Side-chain swaps in a minibinder against a bacterial HTH cro/C1-type domain

The surface that the binder covered on this bacterial HTH cro/C1-type domain-containing protein was made of helices and their adjoining loops. It presented a nonpolar patch of leucine, valine, alanine and phenylalanine, bordered by arginines and acidic side chains. All structures and outcomes described here were predicted by computer from a modelled interface, and none was measured.

Target sequence: MPEENQVEVSSGNVFADLGLSNPEERLLKAELVRKISEIITNLNLTQVQAAEILGIDQPKVSLLIRGRLSGFSTDRLMDYLNKLGSDVEITVKPKPENRKFAQIIVV

Starting binder, 63 residues: SETLRKLRKFLRRVKKHSKKYGYEFYLAMFLDDDESEETIKKAIRYLAKHFPQYREELEALLQ

The two are predicted to dock like this:
Amino acid sequence: MPEENQVEVSSGNVFADLGLSNPEERLLKAELVRKISEIITNLNLTQVQAAEILGIDQPKVSLLIRGRLSGFSTDRLMDYLNKLGSDVEITVKPKPENRKFAQIIVV
Amino acid sequence: SETLRKLRKFLRRVKKHSKKYGYEFYLAMFLDDDESEETIKKAIRYLAKHFPQYREELEALLQ
């Protein structure tokens, strides 16, 4: 099966391109935040309403949406997705042979 | 840093007036406050390469 239908994030990690530390972790968190932000927007939630759903204060919601990722763990971000009504499904499959390193890919 | 502040101001303005950005443009907004000046300038050059419609304005931030 061709791998060209995979999410393009694996071929364009901006954090790695910039030489930042922990680029895969940064990318994963950023992609989870992107999904959280999309849900908040699609539900027409104010930041106060989102704070109530997520169980955090409004200033922390602002930091989250602005992408200040150092205060948020991956497991916390997945919990936020659950609280906003989304399942997080994790699929593990073998690395394709044409890629040198295995990756975490958010779809 | 002053360069990062200018970059973030640019990104907020562009985001406010358009929602048609590529995912890479959005991800570049995720730079931490303590990034080195070299890294910030590299990010500006990266964005100028991937978003040529903003190249002149982005390169002005390098000066």
């Amino acid at each position: 099966m061709p791998e060209e239908n995979q999410v393009e994030v694996s071929s364009g990690n901006v954090f790695a391109d910039l030489g930042l530390s922990n680029p895969e972790e940064r990318l994963l968190k950023a992609e989870l935040v992107r999904k959280i932000s999309e849900i908040i927007t699609n539900l027409n939630l104010t930041q106060v309403q989102a704070a109530e759903i997520l169980g955090i204060d409004q200033p922390k919601v602002s930091l989250l949406i602005r992408g200040r990722l150092s205060g948020f763990s991956t497991d916390r971000l997945m919990d936020y997705l659950n609280k906003l009504g989304s399942d997080v499904e994790i699929t593990v499959k073998p690395k394709p042979e044409n890629r040198k390193f295995a990756q975490i890919i958010v779809v | 840093s002053e360069t990062l502040r200018k970059l973030r101001k640019f990104l907020r303005r562009v985001k406010k007036h358009s929602k048609k950005y590529g995912y890479e443009f959005y991800l570049a907004m995720f730079l931490d406050d303590d990034e080195s000046e070299e890294t910030i300038k590299k990010a500006i050059r990266y964005l100028a390469k991937h978003f040529p419609q903003y190249r002149e304005e982005l390169e002005a931030l390098l000066q």

At the start, the binder's second helix laid L27 and F30 on the nonpolar patch, while Y23 and Y26 reached the region of target E31 and R34. In the following loop, binder D32 and E35 formed salt bridges with target R26, and the third helix covered target V14, D17, L18 and L20. Each trial made one swap in the parent, meaning the best binder so far, and was judged against it.

Trial 1, Y46F in the third helix, left predicted binding about the same. The tyrosine had rested against target V14, D17 and L18, whereas phenylalanine, which lacks the hydroxyl, kept only V14. The wider contact apparently added little, and the starting design remained the parent.

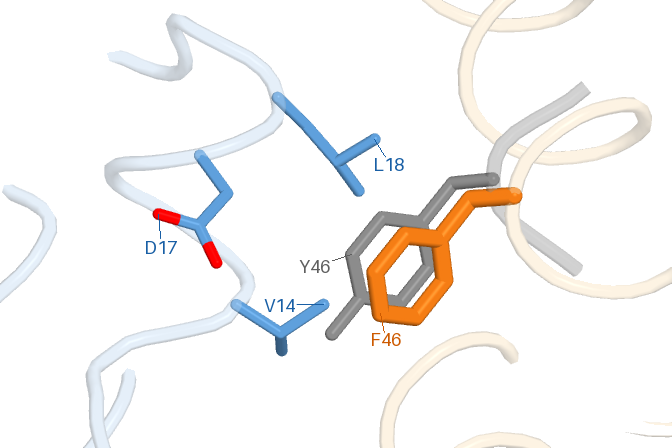
Y46F is shown with the old side chain in gray, the new one in orange, and target V14, D17 and L18 in blue. These views use one predicted model apiece and draw its polar contacts as dashes; only those that persist from model to model count as bonds in the text.

In trial 2, Y23N in the second helix was neither favored nor disfavored by the calculation. Tyrosine had hydrogen-bonded to target E31 and leaned on E31 and R34, both of which the shorter asparagine only grazed. Those interactions seemed dispensable in this parent, which stayed unchanged.

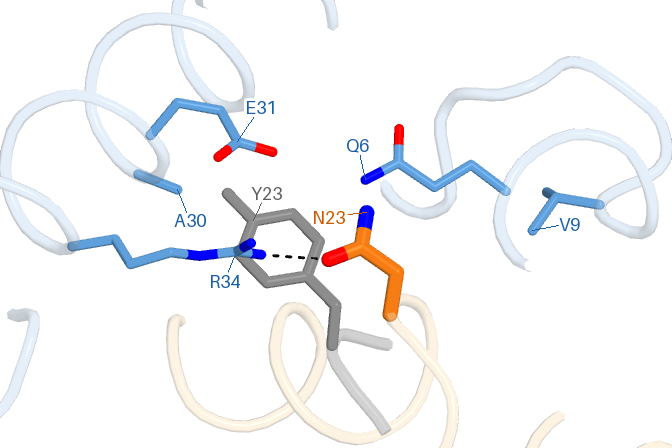
Y23N is shown with target Q6, V9, A30, E31 and R34.

Trial 3 made E24A, also in the second helix, with no clear effect on expected affinity. Glutamate had skimmed target G12, and alanine skimmed V14. With so little contact either way, there was probably little to lose by removing the charge. The swap was not kept.

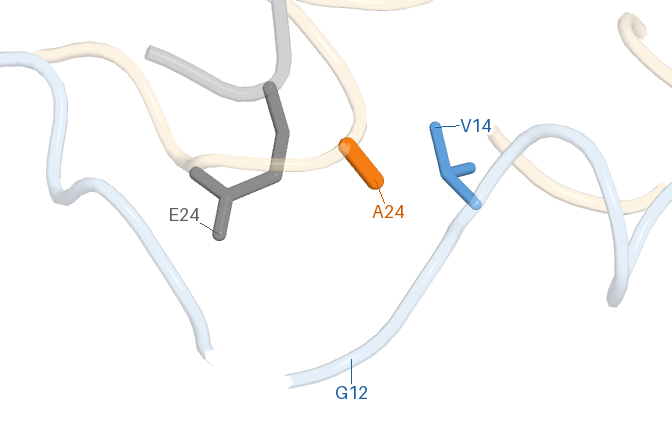
E24A appears beside target G12 and V14.

Y46W, in trial 4, was about as likely to bind as the parent, by the model, and was set aside. Tryptophan covered target V14, D17 and L18 just as tyrosine had, so the larger ring found no new partner.

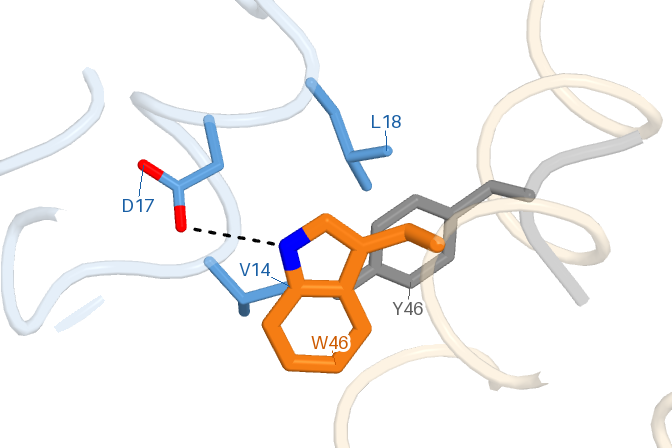
Y46W is drawn with target V14, D17 and L18.

Trial 5, E24D, was expected neither to help nor to hurt. Shortening the acidic side chain exchanged a faint contact with target G12 for faint ones with S10 and V14. The position remained marginal to the interface, and the parent kept its glutamate.

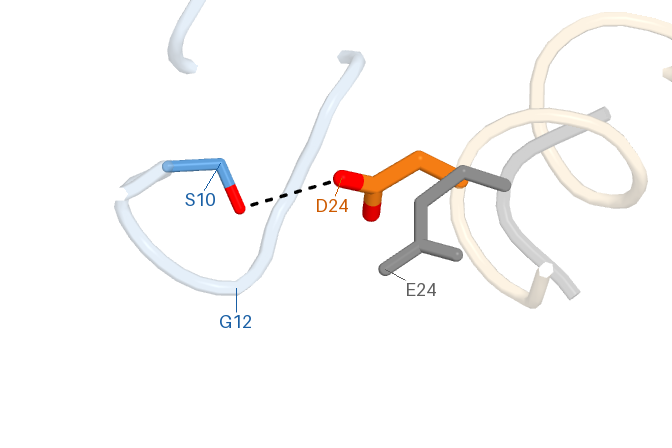
E24D is shown near target S10 and G12.

In trial 6, D34G in the loop after the second helix made no appreciable difference to the calculation. Neither residue held a lasting contact with the target, which may be why losing a charge and loosening the backbone mattered so little. It was not carried forward.

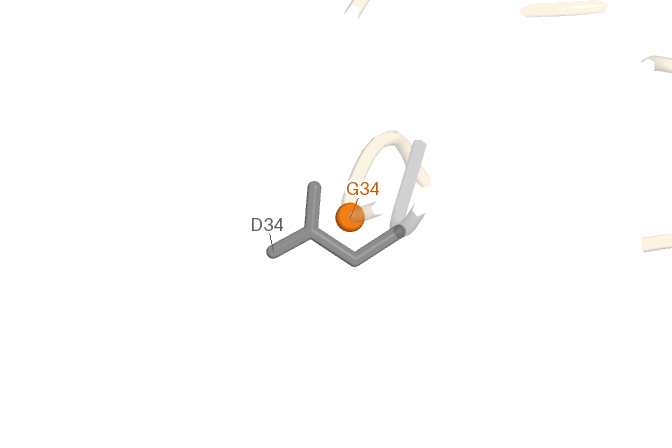
D34G is shown with no target residue near enough to draw.

Trial 7 introduced K42Y in the third helix, and predicted affinity held level. Lysine and tyrosine both lay against target L18, suggesting that either the lysine's hydrocarbon stem or an aromatic ring could cover that leucine. The parent stayed as it was.

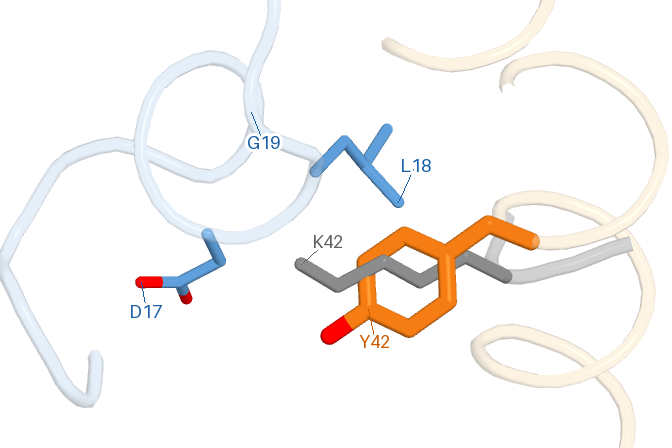
K42Y appears with target D17, L18 and G19.

R8E, a charge reversal in the first helix, came out even with the parent in the calculation for trial 8. The arginine had sat near the like charge of target R68, and glutamate turned that pairing into a salt bridge. However, binder D32 lost its salt bridge to target R26, so the gain and loss may have cancelled. The swap was dropped.

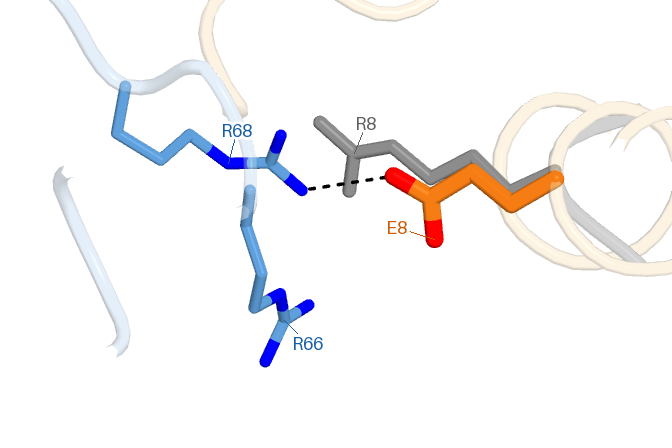
R8E is shown near target R66 and R68, with the old binder laid onto the new pose.

Trial 9, L27Q in the second helix, was expected to enhance affinity. Leucine had made nonpolar contact with target V14, L27 and A30. Glutamine hydrogen-bonded to the backbone of target G12 and V14 while fitting against N13, V14, F15 and L27. The pose shifted, and binder D32 gave up its salt bridge to target R26. Backbone groups where a loop enters a helix often lack partners, and the amide plausibly satisfied them as leucine could not. This design became the parent.

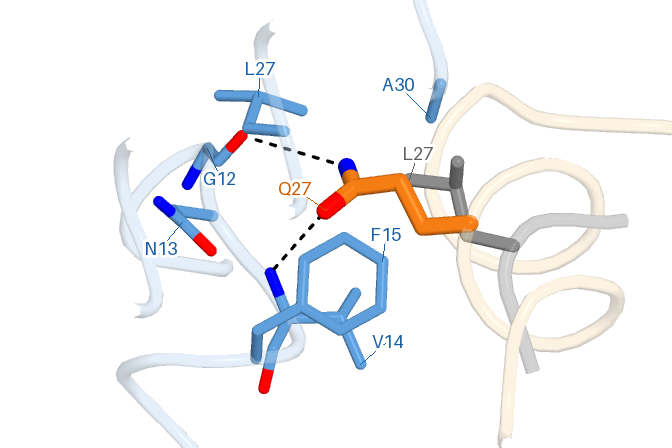
L27Q is drawn among target G12, N13, V14, F15, L27 and A30.

In trial 10, G22E in the loop before the second helix was favored by the calculation. Neither glycine nor glutamate made steady contact with the target, so the contacts did not explain the result. A less flexible loop or long-range attraction to the target's arginines was possible, but neither was shown. The parent now carried L27Q+G22E.

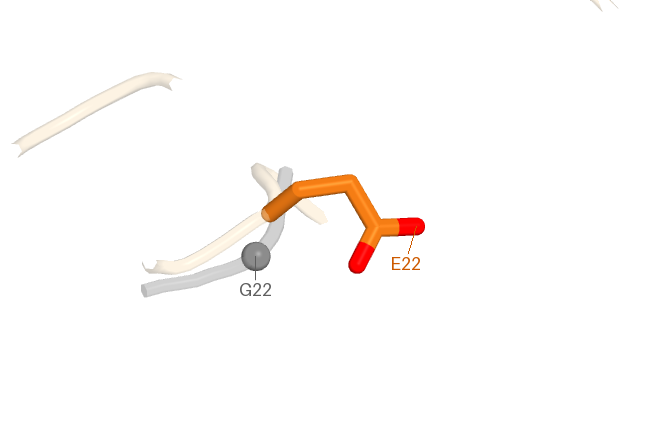
G22E is shown without target residues, none being close enough to draw.

Trial 11 made Y26F in the second helix, and the design was far more likely to bind, by the model. Tyrosine had contacted target A30 and R34 and hydrogen-bonded to their backbone. Phenylalanine gave up those bonds and lay along A30, E31 and R34. Elsewhere, binder D32 gained contact with target R68 and hydrogen bonds to the backbone of L69 and S70, while binder Y23 lost touch with target R34. Removing the hydroxyl may have let the ring settle better on the target helix and the binder's loop engage. The swap joined the other two in the parent.

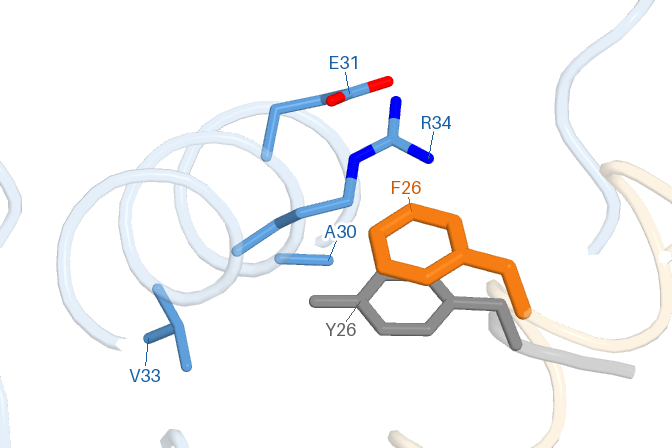
Y26F appears against target A30, E31, V33 and R34.

F30S, in the second helix, was strongly disfavored by the calculation in trial 12. Phenylalanine had occupied a largely nonpolar site formed by target F15, A30, V33, G67 and L69. Serine kept contact with L69 and hydrogen-bonded to the G67 backbone, but left the rest uncovered. Binder D32 regained its bridge to target R26 while losing its R68 contact and L69 bond, and binder R12 came near the like charge of target R66. The new polar bonds apparently could not replace the ring's burial, and the swap was rejected.

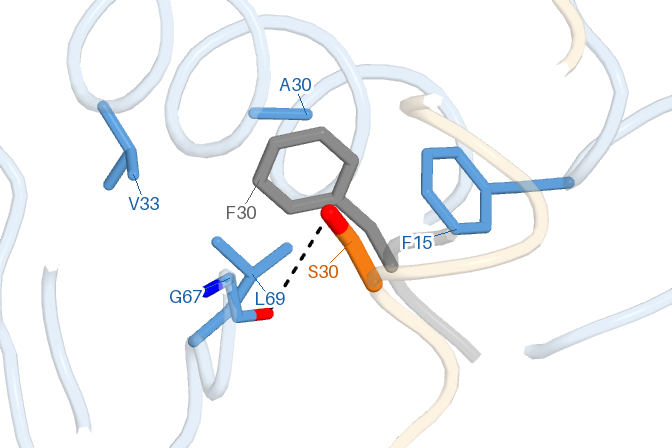
F30S is shown with target F15, A30, V33, G67 and L69.

Trial 13, Y23P, was expected to reduce affinity sharply. Tyrosine had touched and hydrogen-bonded to target E31, whereas proline had no stable target contact. Other contacts rearranged, with binder D32 losing its hold on target R68 and L69 and binder Y21 meeting target R34. Because asparagine had been tolerated here with little contact, albeit in an earlier parent, the likelier cause was proline's rigid backbone distorting the start of the second helix. The parent retained Y23.

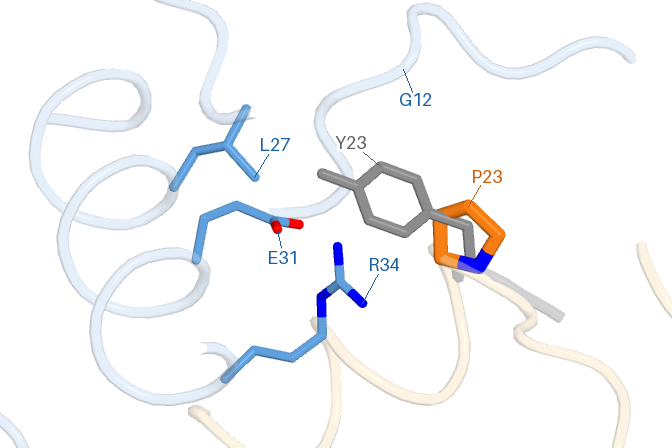
Y23P is drawn with target G12, L27, E31 and R34.

In trial 14, H50Q in the third helix left the modelled likelihood of binding essentially unchanged. Histidine had rested on target E8 and S10, while glutamine only brushed S10, and binder D32 lost its bond to the target L69 backbone. Contact with this target loop seemed to count for little. The swap was not adopted.

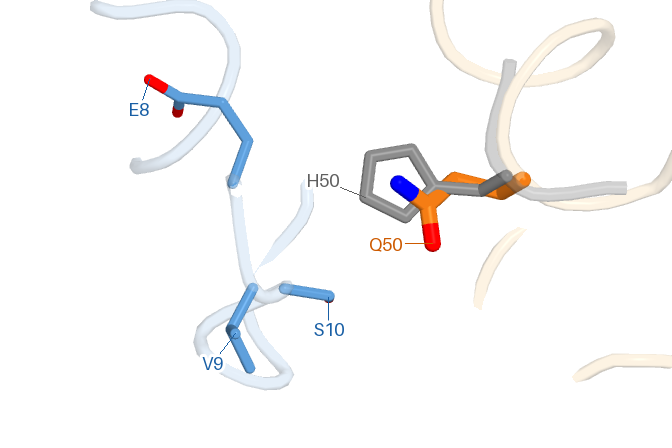
H50Q appears beside target E8, V9 and S10.

Trial 15, F30V, was expected to hurt binding severely. The model could not place this binder with confidence, so there were no reliable new contacts to compare with the ring's fit among target F15, A30, V33, G67 and L69. Valine is nonpolar but short, and its branching suits helices poorly. Taken with the serine result, this suggested that the site needed size and reach as well as hydrophobicity. F30 stayed in the parent.

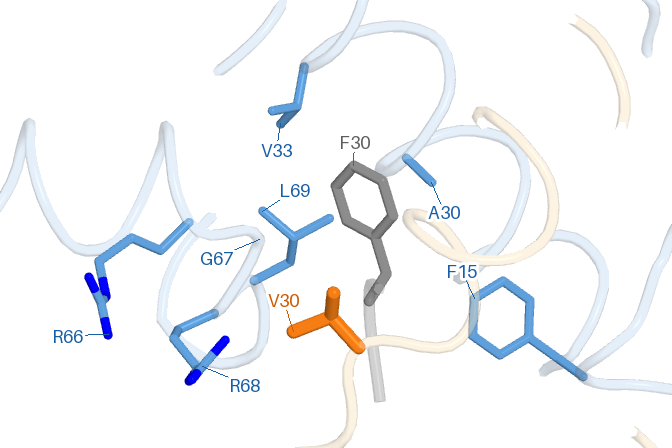
F30V is shown with target F15, A30, V33 and R66 through L69.

Trial 16 repeated K42Y on the current parent, and the calculation had no real preference. Here lysine both touched target L18 and hydrogen-bonded to its backbone. Tyrosine kept the contact without the bond, and binder D32 lost its R68 contact and L69 bond on the target. Covering L18 appeared to be enough at this position, and lysine was retained.

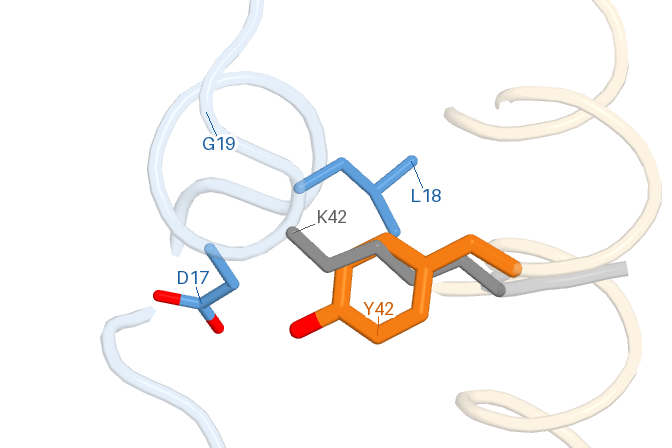
K42Y is drawn next to target D17, L18 and G19.

With Y46L in trial 17, expected affinity stayed close to the parent's. Tyrosine had covered target V14, D17 and L18 and hydrogen-bonded to D17, while leucine simply touched V14 and D17. Binder E24 came near the like charge of target D17, and binder D32 and K49 shed contacts. An aromatic ring thus seemed unnecessary here, though the swap was not kept.

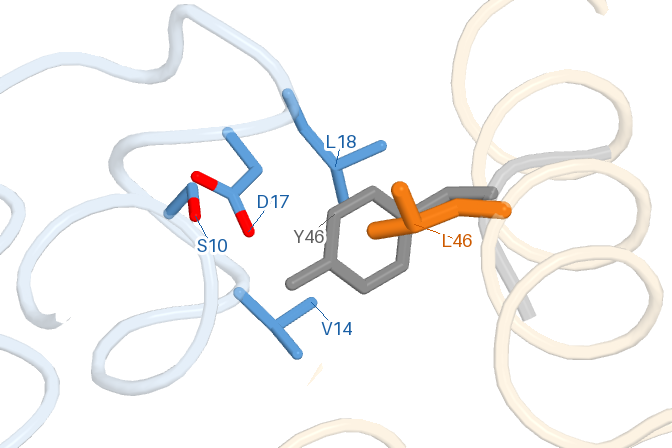
Y46L appears with target S10, V14, D17 and L18.

Trial 18, E24Q, was neutral in the calculation and left the parent in place. Glutamate and glutamine both lay against target V14, a contact that presumably needed no charge. Binder K49 and H50 stopped resting on target E8 at no evident cost.

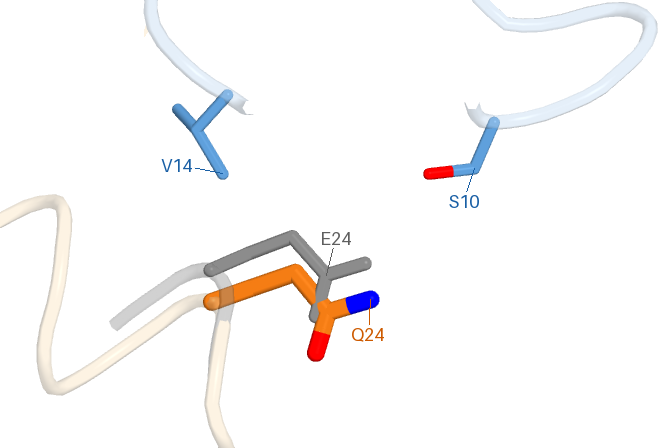
E24Q is shown beside target S10 and V14.

The best design overall came from trial 11 and carried G22E+Y26F+L27Q. By the model it was far more likely to bind than the starting design, and its interface was predicted with confidence.

Final binder: SETLRKLRKFLRRVKKHSKKYEYEFFQAMFLDDDESEETIKKAIRYLAKHFPQYREELEALLQ

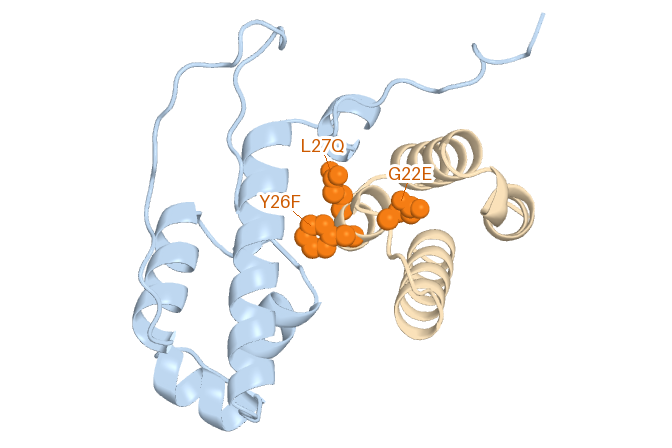
The whole final complex is shown with the target in pale blue, the binder in pale orange, and the side chains that differ from the start as orange spheres.

For this target, the predictions favored an interface carried by the binder's second helix. Position 30 called for a large nonpolar side chain, with phenylalanine reaching target F15, A30, V33 and L69. At position 27, glutamine, able to bond to the backbone of target G12 and V14, was preferred to leucine. At position 26, a ring without a hydroxyl was strongly preferred against target A30, E31 and R34. Glutamate was favored over glycine at position 22, for reasons the contacts did not reveal.

Around that core, binder D32 bonded to target L69 and S70, and binder D33 and E35 paired with target R68 and R26, respectively, although no swap tested these acids directly. Binder positions 8, 24, 34, 42, 46 and 50 accepted the swaps tried without predicted gain, with every residue at 42 still covering target L18 and every residue at 46 still covering target V14. The changes to avoid, according to the predictions, were a small side chain at position 30, whether polar or nonpolar, and proline at position 23.